# Pairing a Small Helical Binder with a DUF2383 Surface

An arginine on a target's helix is an awkward neighbor. Its long side chain can lie against a ring, its charge looks for an acid, and it repels any other base that comes close. The surface studied here has such an arginine, with acids on one side of the problem and a patch of leucines on the other.

The target is a DUF2383 domain-containing protein from Oxalobacteraceae, and the binder is a 93-residue helical minibinder. Structures and outcomes alike are computed here; nothing has been measured in a laboratory.

Target sequence: MTTPDDAAQRAQLNALARGLRDLHKQLLHIETQYFGAVGSPLELLQLVTNHPHFAWLQKLSGLMAQIDERLDEPETIAAADALVFRRAVEALIGPSEQGDMEFRAKYNALLHDAPEVVMAHGAVRQLLAAIGTAPAA

Starting binder, which serves as the first template: GKEELEERIRERFRRFREALRRRDSSSVAVEVMAFIIEEASKLDGDRELRVLLFEEALEVLSKRTLRRLLARLYPEIGEDVFDIFRDVLRRHR

Co-folded model of the target and the binder:
Amino acid sequence: MTTPDDAAQRAQLNALARGLRDLHKQLLHIETQYFGAVGSPLELLQLVTNHPHFAWLQKLSGLMAQIDERLDEPETIAAADALVFRRAVEALIGPSEQGDMEFRAKYNALLHDAPEVVMAHGAVRQLLAAIGTAPAA
Amino acid sequence: GKEELEERIRERFRRFREALRRRDSSSVAVEVMAFIIEEASKLDGDRELRVLLFEEALEVLSKRTLRRLLARLYPEIGEDVFDIFRDVLRRHR
């Protein structure tokens, strides 16, 4: 049985997933510009999978896939479950002082370089603030 | 026409299924995703062929593998194609 809290958590996680997809799109776009010409979709797939210039992004895309996988499961999503995802995203992009320092070093460099990353970052931060806050019953 | 495209998609996935018997599944998964990306751009505006593409892909790769690979390349496939994939996943057992 779906509860009102479950529906709220799912709405929050769906919104977060969309924000993360946009953020990831901006990051990949800029990393591709820095890298240079990519001749085909196959070449790009091999690069994002294996090449160090792009591979750091897999921490983000892996988390995106985990959120989508959870949303496809029927089990009720409690606030505590949603907060695990919030903390995982915050470990990558802040504001927590503790987190993935290698990801943050690369991420912060792009954040300083590109207004489109700043905008996507801000959107994700607003979505994160809502995670785990269920409407009063 | 459309029937030729459907036959080409089905034939390519028959070959992917054969390849899984002889090759490393990771390398086949990469080729499947590259094919999906290439065909999705050519199939713009044809939801039925895009659905076929993902239905065939799920006969070769698990939901988890496809979800992981699509997340890596979301910017290349776009939201419209990604939404079709989500619809196919919800119907697939």

The arginine is the target's R21. In the starting model, the binder's Y74 and F82 both rest on it, and the binder's R86 sits close by with the same charge. Elsewhere, binder helix 2 covers the target's P41, L42 and L45, while binder helix 4 runs from the acids E69 and D72 to the polar T49 and Q58. Each round below makes its swap in the current template, and a swap is kept only if the prediction improves.

## Round 1: F82D

Would F82D, on binder helix 5, be a gain or a loss for predicted binding to the target?

A loss, and a large one; the template stays as it was. In the template, F82 packs against the target's R21. With aspartate there, the model finds no placement it can trust, so the new contacts can't be read. An acid could in principle pair with an arginine, but D82 is small and has no ring, and losing that aromatic bulk is the likely cost.

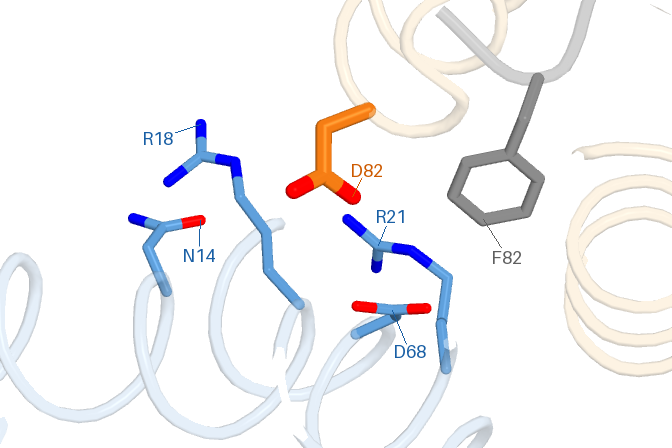
The F82D swap in close-up, laid onto the earlier design's pose, with the old side chain in gray, the new one in orange and the target's N14, R18, R21 and D68 in blue. The close-ups each come from a single predicted structure, whose polar contacts are dashed; the text goes by what most predictions agree on, which may be fewer bonds.

## Round 2: R72A

Rate R72A, on binder helix 4, as a modification to the binder's predicted binding.

Harmful, most likely, by a plain margin, so R72 remains. That arginine hydrogen-bonds to the target's T49 and packs on its Q58. Alanine reaches neither and only grazes the target's H24, L28 and S61. The binder's R67 also loses its packing on the target's A65. The probable reason is size: A72 is too short to fill the space the arginine occupied.

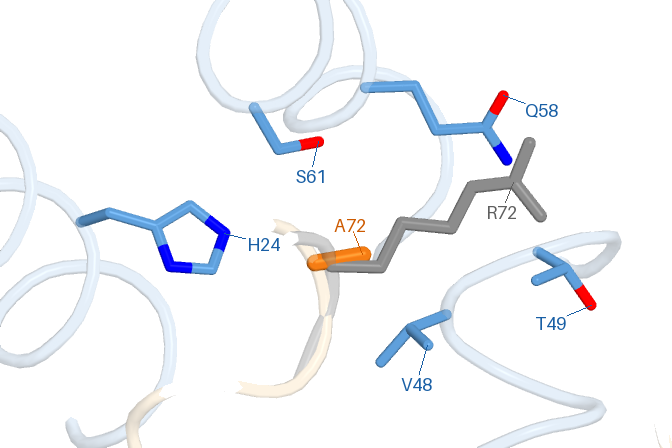
The R72A swap in close-up, with the target's H24, V48, T49, Q58 and S61.

## Round 3: R67K

Classify the predicted effect of R67K, on binder helix 4, on interface affinity: enhancing, neutral, or detrimental?

Detrimental, and severely so; the template is unchanged. R67 forms a salt bridge with the target's D72 and packs on its A65, D68 and E69. With lysine the model no longer commits to a way of docking, so there are no new contacts to compare. Lysine carries the same positive charge, so charge alone can't be the explanation. Arginine's broader head group, better able to serve several neighbors at once, may be what is missed.

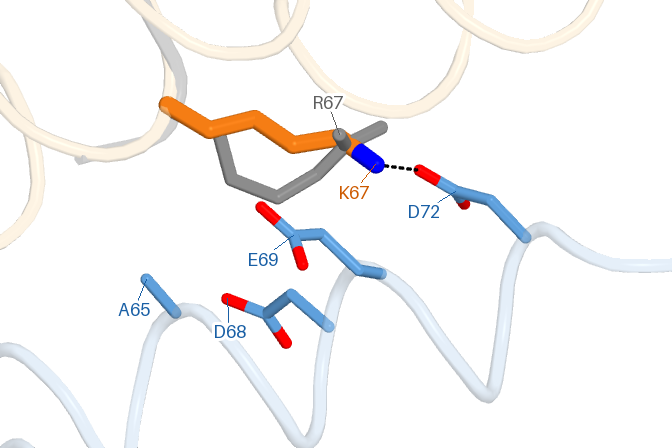
The R67K swap in close-up, with the target's A65, D68, E69 and D72.

## Round 4: I37F

Would I37F, on binder helix 2, be a gain or a loss for predicted binding?

Neither one; the template carries on with I37. Isoleucine packs on the target's P41, and so does phenylalanine. Around it, the binder's R72 picks up packing on the target's L45 and F82 on its D68, while R67 lets go of A65. The likely reading is that one greasy side chain replaces another here, and that proline accepts either.

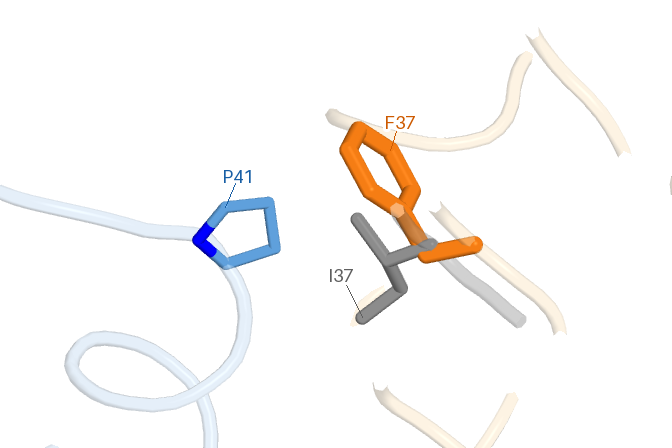
The I37F swap in close-up, with the target's P41.

## Round 5: R72K

Rate R72K as a modification to the binder's predicted binding.

Neutral, most likely, and R72 is retained. The lysine keeps the hydrogen bond to the target's T49 and the packing on Q58, and adds packing on L45. The binder's A71 also gains contact with the target's M64. Compared with the alanine of round 2, K72 is long enough to do the arginine's work, which probably accounts for the level result.

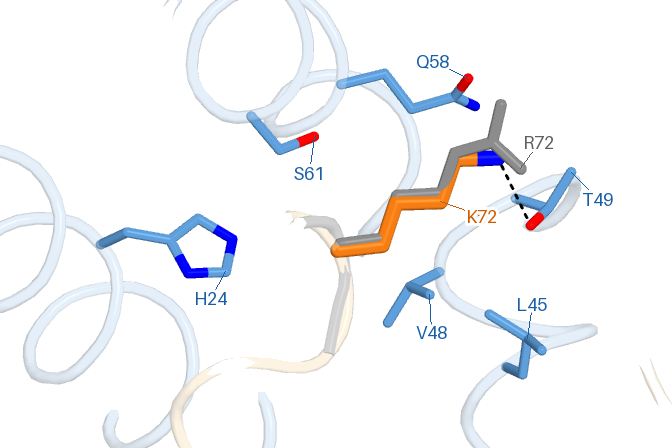
The R72K swap in close-up, with the target's H24, L45, V48, T49, Q58 and S61.

## Round 6: A34N and E76D

Two swaps arrive together, A34N on binder helix 2 and E76D on binder helix 4. Classify their joint effect on predicted interface affinity: enhancing, neutral, or detrimental?

Detrimental, by a large margin, and neither is carried forward. In the template, A34 packs on the target's L42 and E76 on its L44. With both changed, the model gives no dependable arrangement at either position. A polar asparagine facing a leucine is a plausible source of trouble, but the swaps were never separated, so the blame can't be assigned.

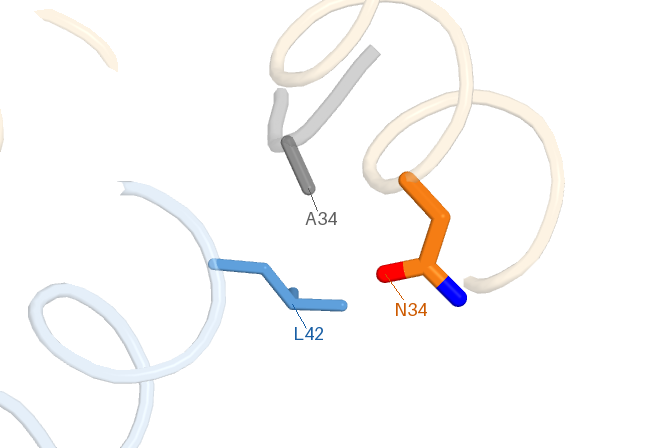
The A34N swap in close-up, with the target's L42.

## Round 7: R68K

Would R68K, on binder helix 4, be a gain or a loss for predicted binding?

Neither one, and the template keeps its arginine. R68 makes only marginal contact with the target's A65, and K68 does the same. The swap preserves the charge at a position that contributes little, so a flat result is what one would expect. Compare round 3: the same exchange of arginine for lysine, one position along the chain, was predicted to be very costly. What a swap does depends on what the residue was doing.

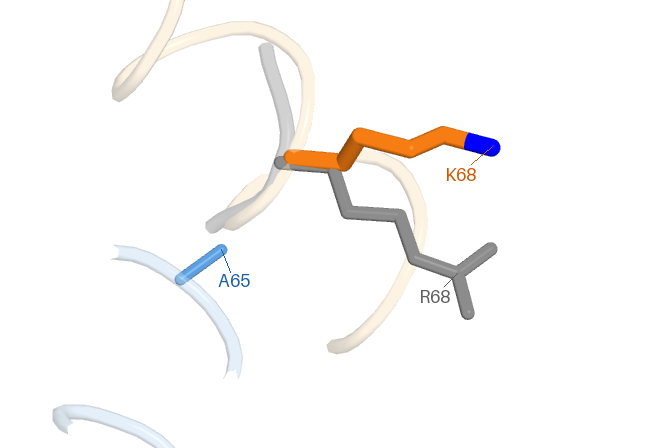
The R68K swap in close-up, with the target's A65.

## Round 8: R72V

Rate R72V as a modification to the binder's predicted binding.

Neutral, most likely; R72 stays in the template. Valine gives up the hydrogen bond to the target's T49 and the packing on Q58, and settles against L45 and V48 instead. Nearby, the binder's E76 trades the target's L44 for P41, P75 loses H24, and R86 forms a salt bridge with D68. Valine's greasy bulk probably compensates for the lost polar contacts, which alanine was too small to do.

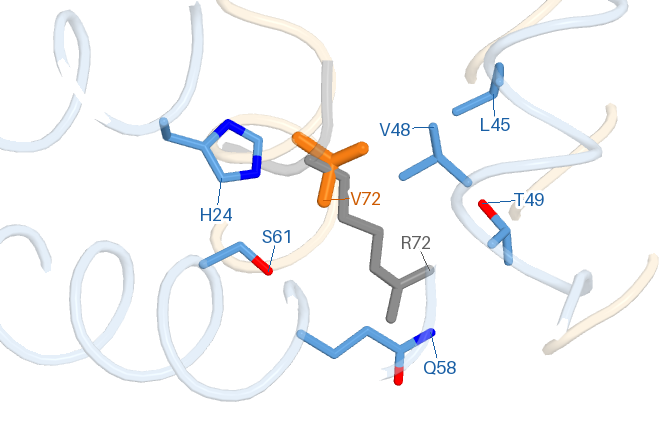
The R72V swap in close-up, with the target's H24, L45, V48, T49, Q58 and S61.

## Round 9: E79R

Classify the predicted effect of E79R, on binder helix 5, on interface affinity: enhancing, neutral, or detrimental?

Neutral, so E79 is kept. In this template the glutamate has no lasting partner on the target, and the arginine finds none either. The only listed change is that the binder's R67 loses its packing on A65, which also happened in the level result of round 4. Even a full reversal of charge seems to matter little when the side chain isn't engaged.

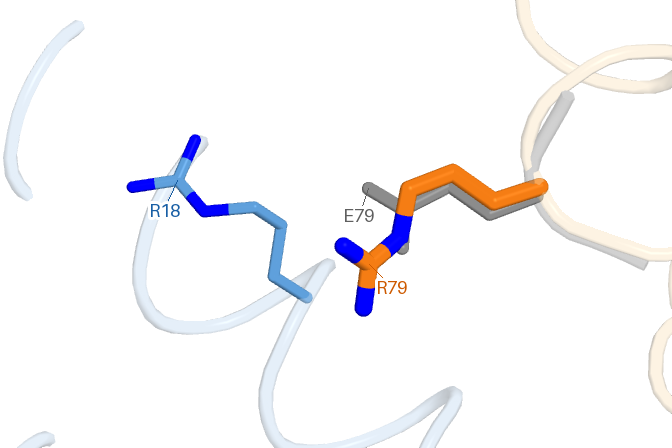
The E79R swap in close-up, with the target's R18.

## Round 10: V30Q

Would V30Q, on binder helix 2, be a gain or a loss for predicted binding?

A gain, and a plain one: V30Q enters the template. Valine packs on the target's L45, and glutamine still does. The visible difference lies next door, where the binder's R72 now packs on the target's L45 and V48, while R67 drops A65. Glutamine's longer chain may let it cover the leucine while offering a polar end, though these contacts don't fully explain the improvement.

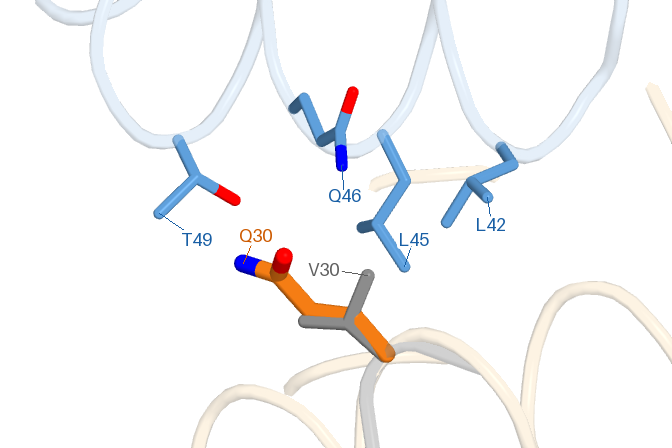
The V30Q swap in close-up, with the target's L42, L45, Q46 and T49.

## Round 11: E79L

Rate E79L as a modification to the new template's predicted binding.

Harmful, most likely, by a plain margin; E79 stays. The setting has changed since round 9, because in this template E79 forms a salt bridge with the target's R18. Leucine can't replace it and finds no stable contact of its own. The likely cost is the lost charge pairing.

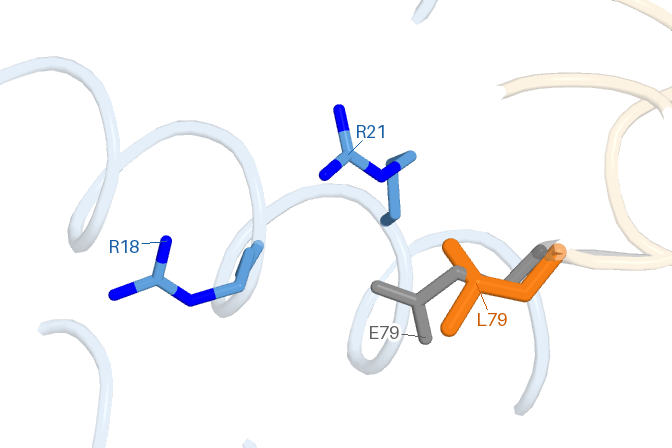
The E79L swap in close-up, with the target's R18 and R21.

## Round 12: I37R

Classify the predicted effect of I37R on interface affinity: enhancing, neutral, or detrimental?

Detrimental, and strongly; I37 remains. Isoleucine's packing on the target's P41 disappears, and R37 lies against L45 instead. There it coincides with losses by its neighbors: the binder's Q30 no longer packs on L45, and R72 leaves both L45 and V48. Phenylalanine was tolerated at this position, so the probable fault is a charged side chain where a greasy one fits.

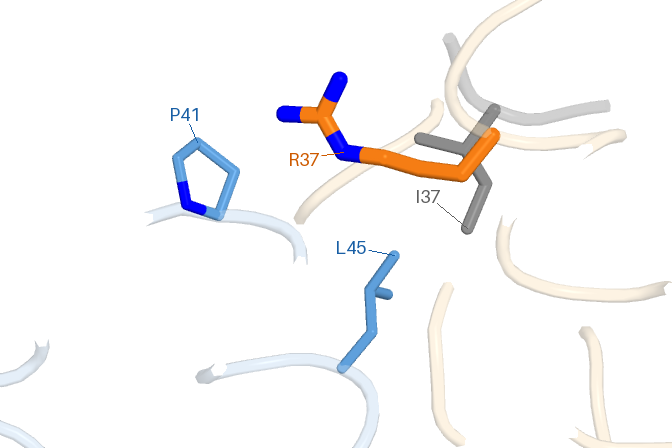
The I37R swap in close-up, with the target's P41 and L45.

## Round 13: Y74S

Would Y74S, on binder helix 4, be a gain or a loss for predicted binding?

A gain, again a plain one, and the template now carries Y74S beside V30Q. Tyrosine packs on the target's R21; serine gives that up and hydrogen-bonds to H24. The binder's L69 also gains packing on the target's L45, and A71 on its M64. A small polar side chain probably suits the histidine while taking up less room, which may let its neighbors sit closer.

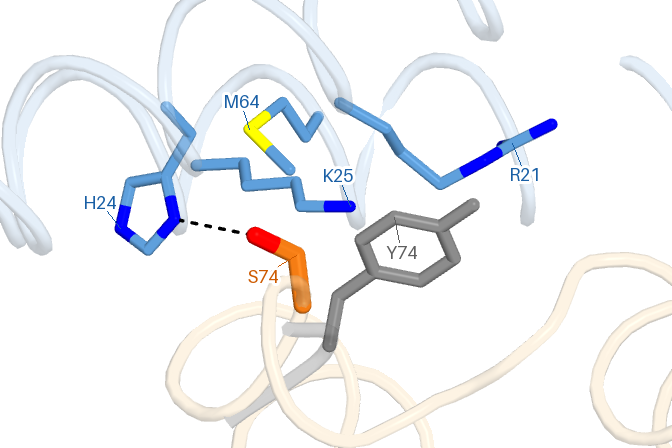
The Y74S swap in close-up, with the target's R21, H24, K25 and M64.

## Round 14: F82Y and L89R

Two swaps on binder helix 5 are made at once, F82Y and L89R. Rate the pair as a modification to the binder's predicted binding.

Beneficial, most likely, by a plain margin, and both join the template. F82 already packs on the target's R21 and D68; Y82 keeps that packing and adds hydrogen bonds to both. L89 only brushes the target's D72, whereas R89 packs on it and forms a salt bridge. The binder's R86 loses a hydrogen bond to N14. Added polar and charged pairing is the likely reason, but the model doesn't show how much each swap contributes.

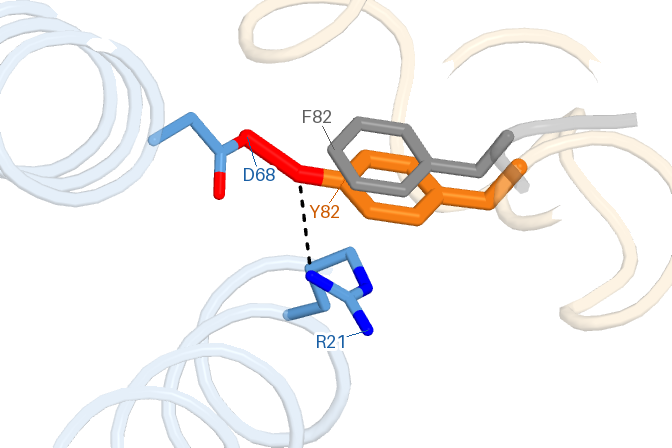
The F82Y swap in close-up, with the target's R21 and D68.

## Round 15: P75Y

Classify the predicted effect of P75Y, on binder helix 4, on interface affinity: enhancing, neutral, or detrimental?

Detrimental, by a large margin, so P75 stays. Proline packs on the target's K25 and L28. Tyrosine keeps L28 and adds H29 and L44, yet the whole binder shifts in its predicted seat. Over on helix 2, Q30 loses its packing on L45 and its hydrogen bond to T49, and E31 loses L42. The ring is probably too bulky for this spot, so its own new contacts cost more than they bring.

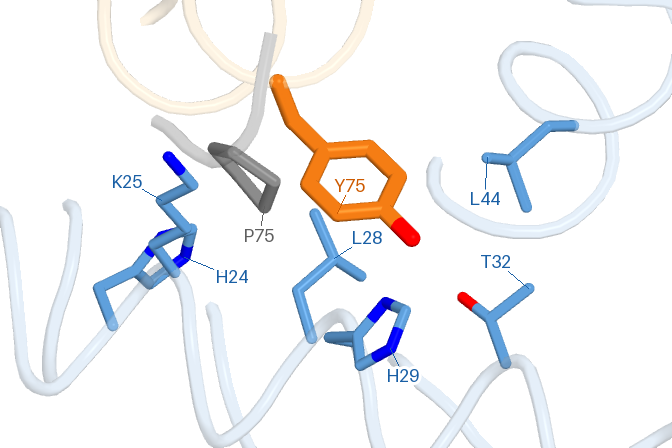
The P75Y swap in close-up, with the target's H24, K25, L28, H29, T32 and L44.

## Round 16: R86M

Would R86M, on binder helix 5, be a gain or a loss for predicted binding?

A loss, and a large one; R86 is kept. This is a puzzling case, since R86 has no lasting contact in the template and M86 packs on the target's D68. The binder's R67 even regains A65. Against that, Q30 loses its hydrogen bond to T49, E31 loses L42 and A34 loses P41. Removing a positive charge near an acid may contribute, but the contacts don't account for so large a drop.

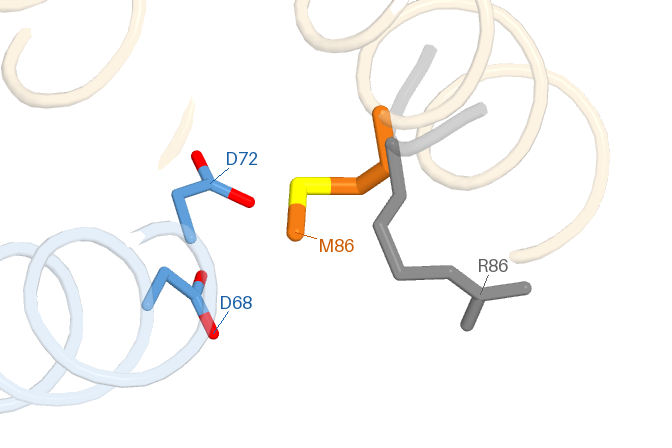
The R86M swap in close-up, with the target's D68 and D72.

## The design that emerges

The best design is the template from round 14, which carries V30Q, Y74S, F82Y and L89R. It is predicted to bind far better than the starting binder, and the model is confident of its interface.

Final binder sequence: GKEELEERIRERFRRFREALRRRDSSSVAQEVMAFIIEEASKLDGDRELRVLLFEEALEVLSKRTLRRLLARLSPEIGEDVYDIFRDVRRRHR

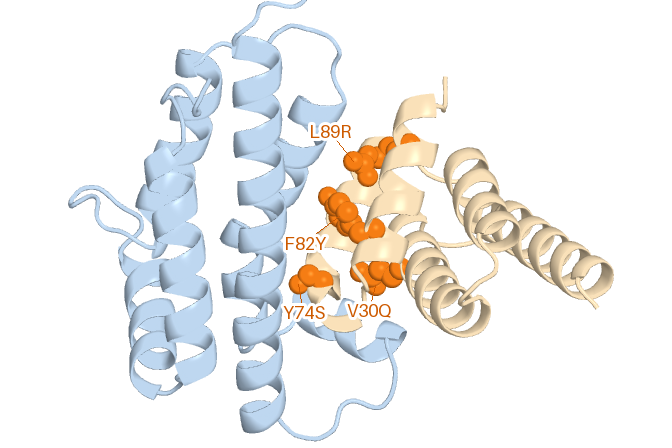
The whole final complex, with the target in pale blue, the binder in pale orange and the side chains that differ from the start as orange spheres.

## What this target wants from a binder

The predictions favor a binder that treats this surface as three neighborhoods.

The first is greasy: the target's P41, L42, L44 and L45. Position 37 of the binder wants an uncharged, hydrophobic side chain; isoleucine and phenylalanine do equally well, and arginine does badly. Position 30, at the edge of this patch, favors glutamine over valine, and in the final model Q30 both packs on L45 and hydrogen-bonds to T49. Position 72 needs reach or bulk more than any particular chemistry, since arginine, lysine and valine come out level and alanine falls behind. A34 and E76 are best left alone together, though which of them matters more is unknown.

The second is acidic: the target's D68, E69 and D72. R67 looks essential as an arginine, because even lysine is predicted to fail there. In the final model, R64, R89 and R90 also form salt bridges with this group, but R89 was only tested alongside Y82, and R64 and R90 were never varied. R86 appears worth keeping for reasons the contacts leave unclear.

The third is basic: the target's R18 and R21, with H24 nearby. Position 82 favors an aromatic side chain; aspartate fails, and tyrosine is the version in the best design, with its share of the gain unseparated. E79 earns its place once it pairs with the arginines, as it does in the final model. Near H24, a small serine at position 74 is preferred to tyrosine, and at position 75 proline is far preferred to a bulky ring.

What to avoid follows from these: charge against the proline and leucines, large side chains where helix 4 sits close, and the loss of an arginine or glutamate that already has an opposite charge to hold. A new contact isn't a gain in itself. Several swaps that made one were still predicted to weaken binding, because the rest of the interface gave way.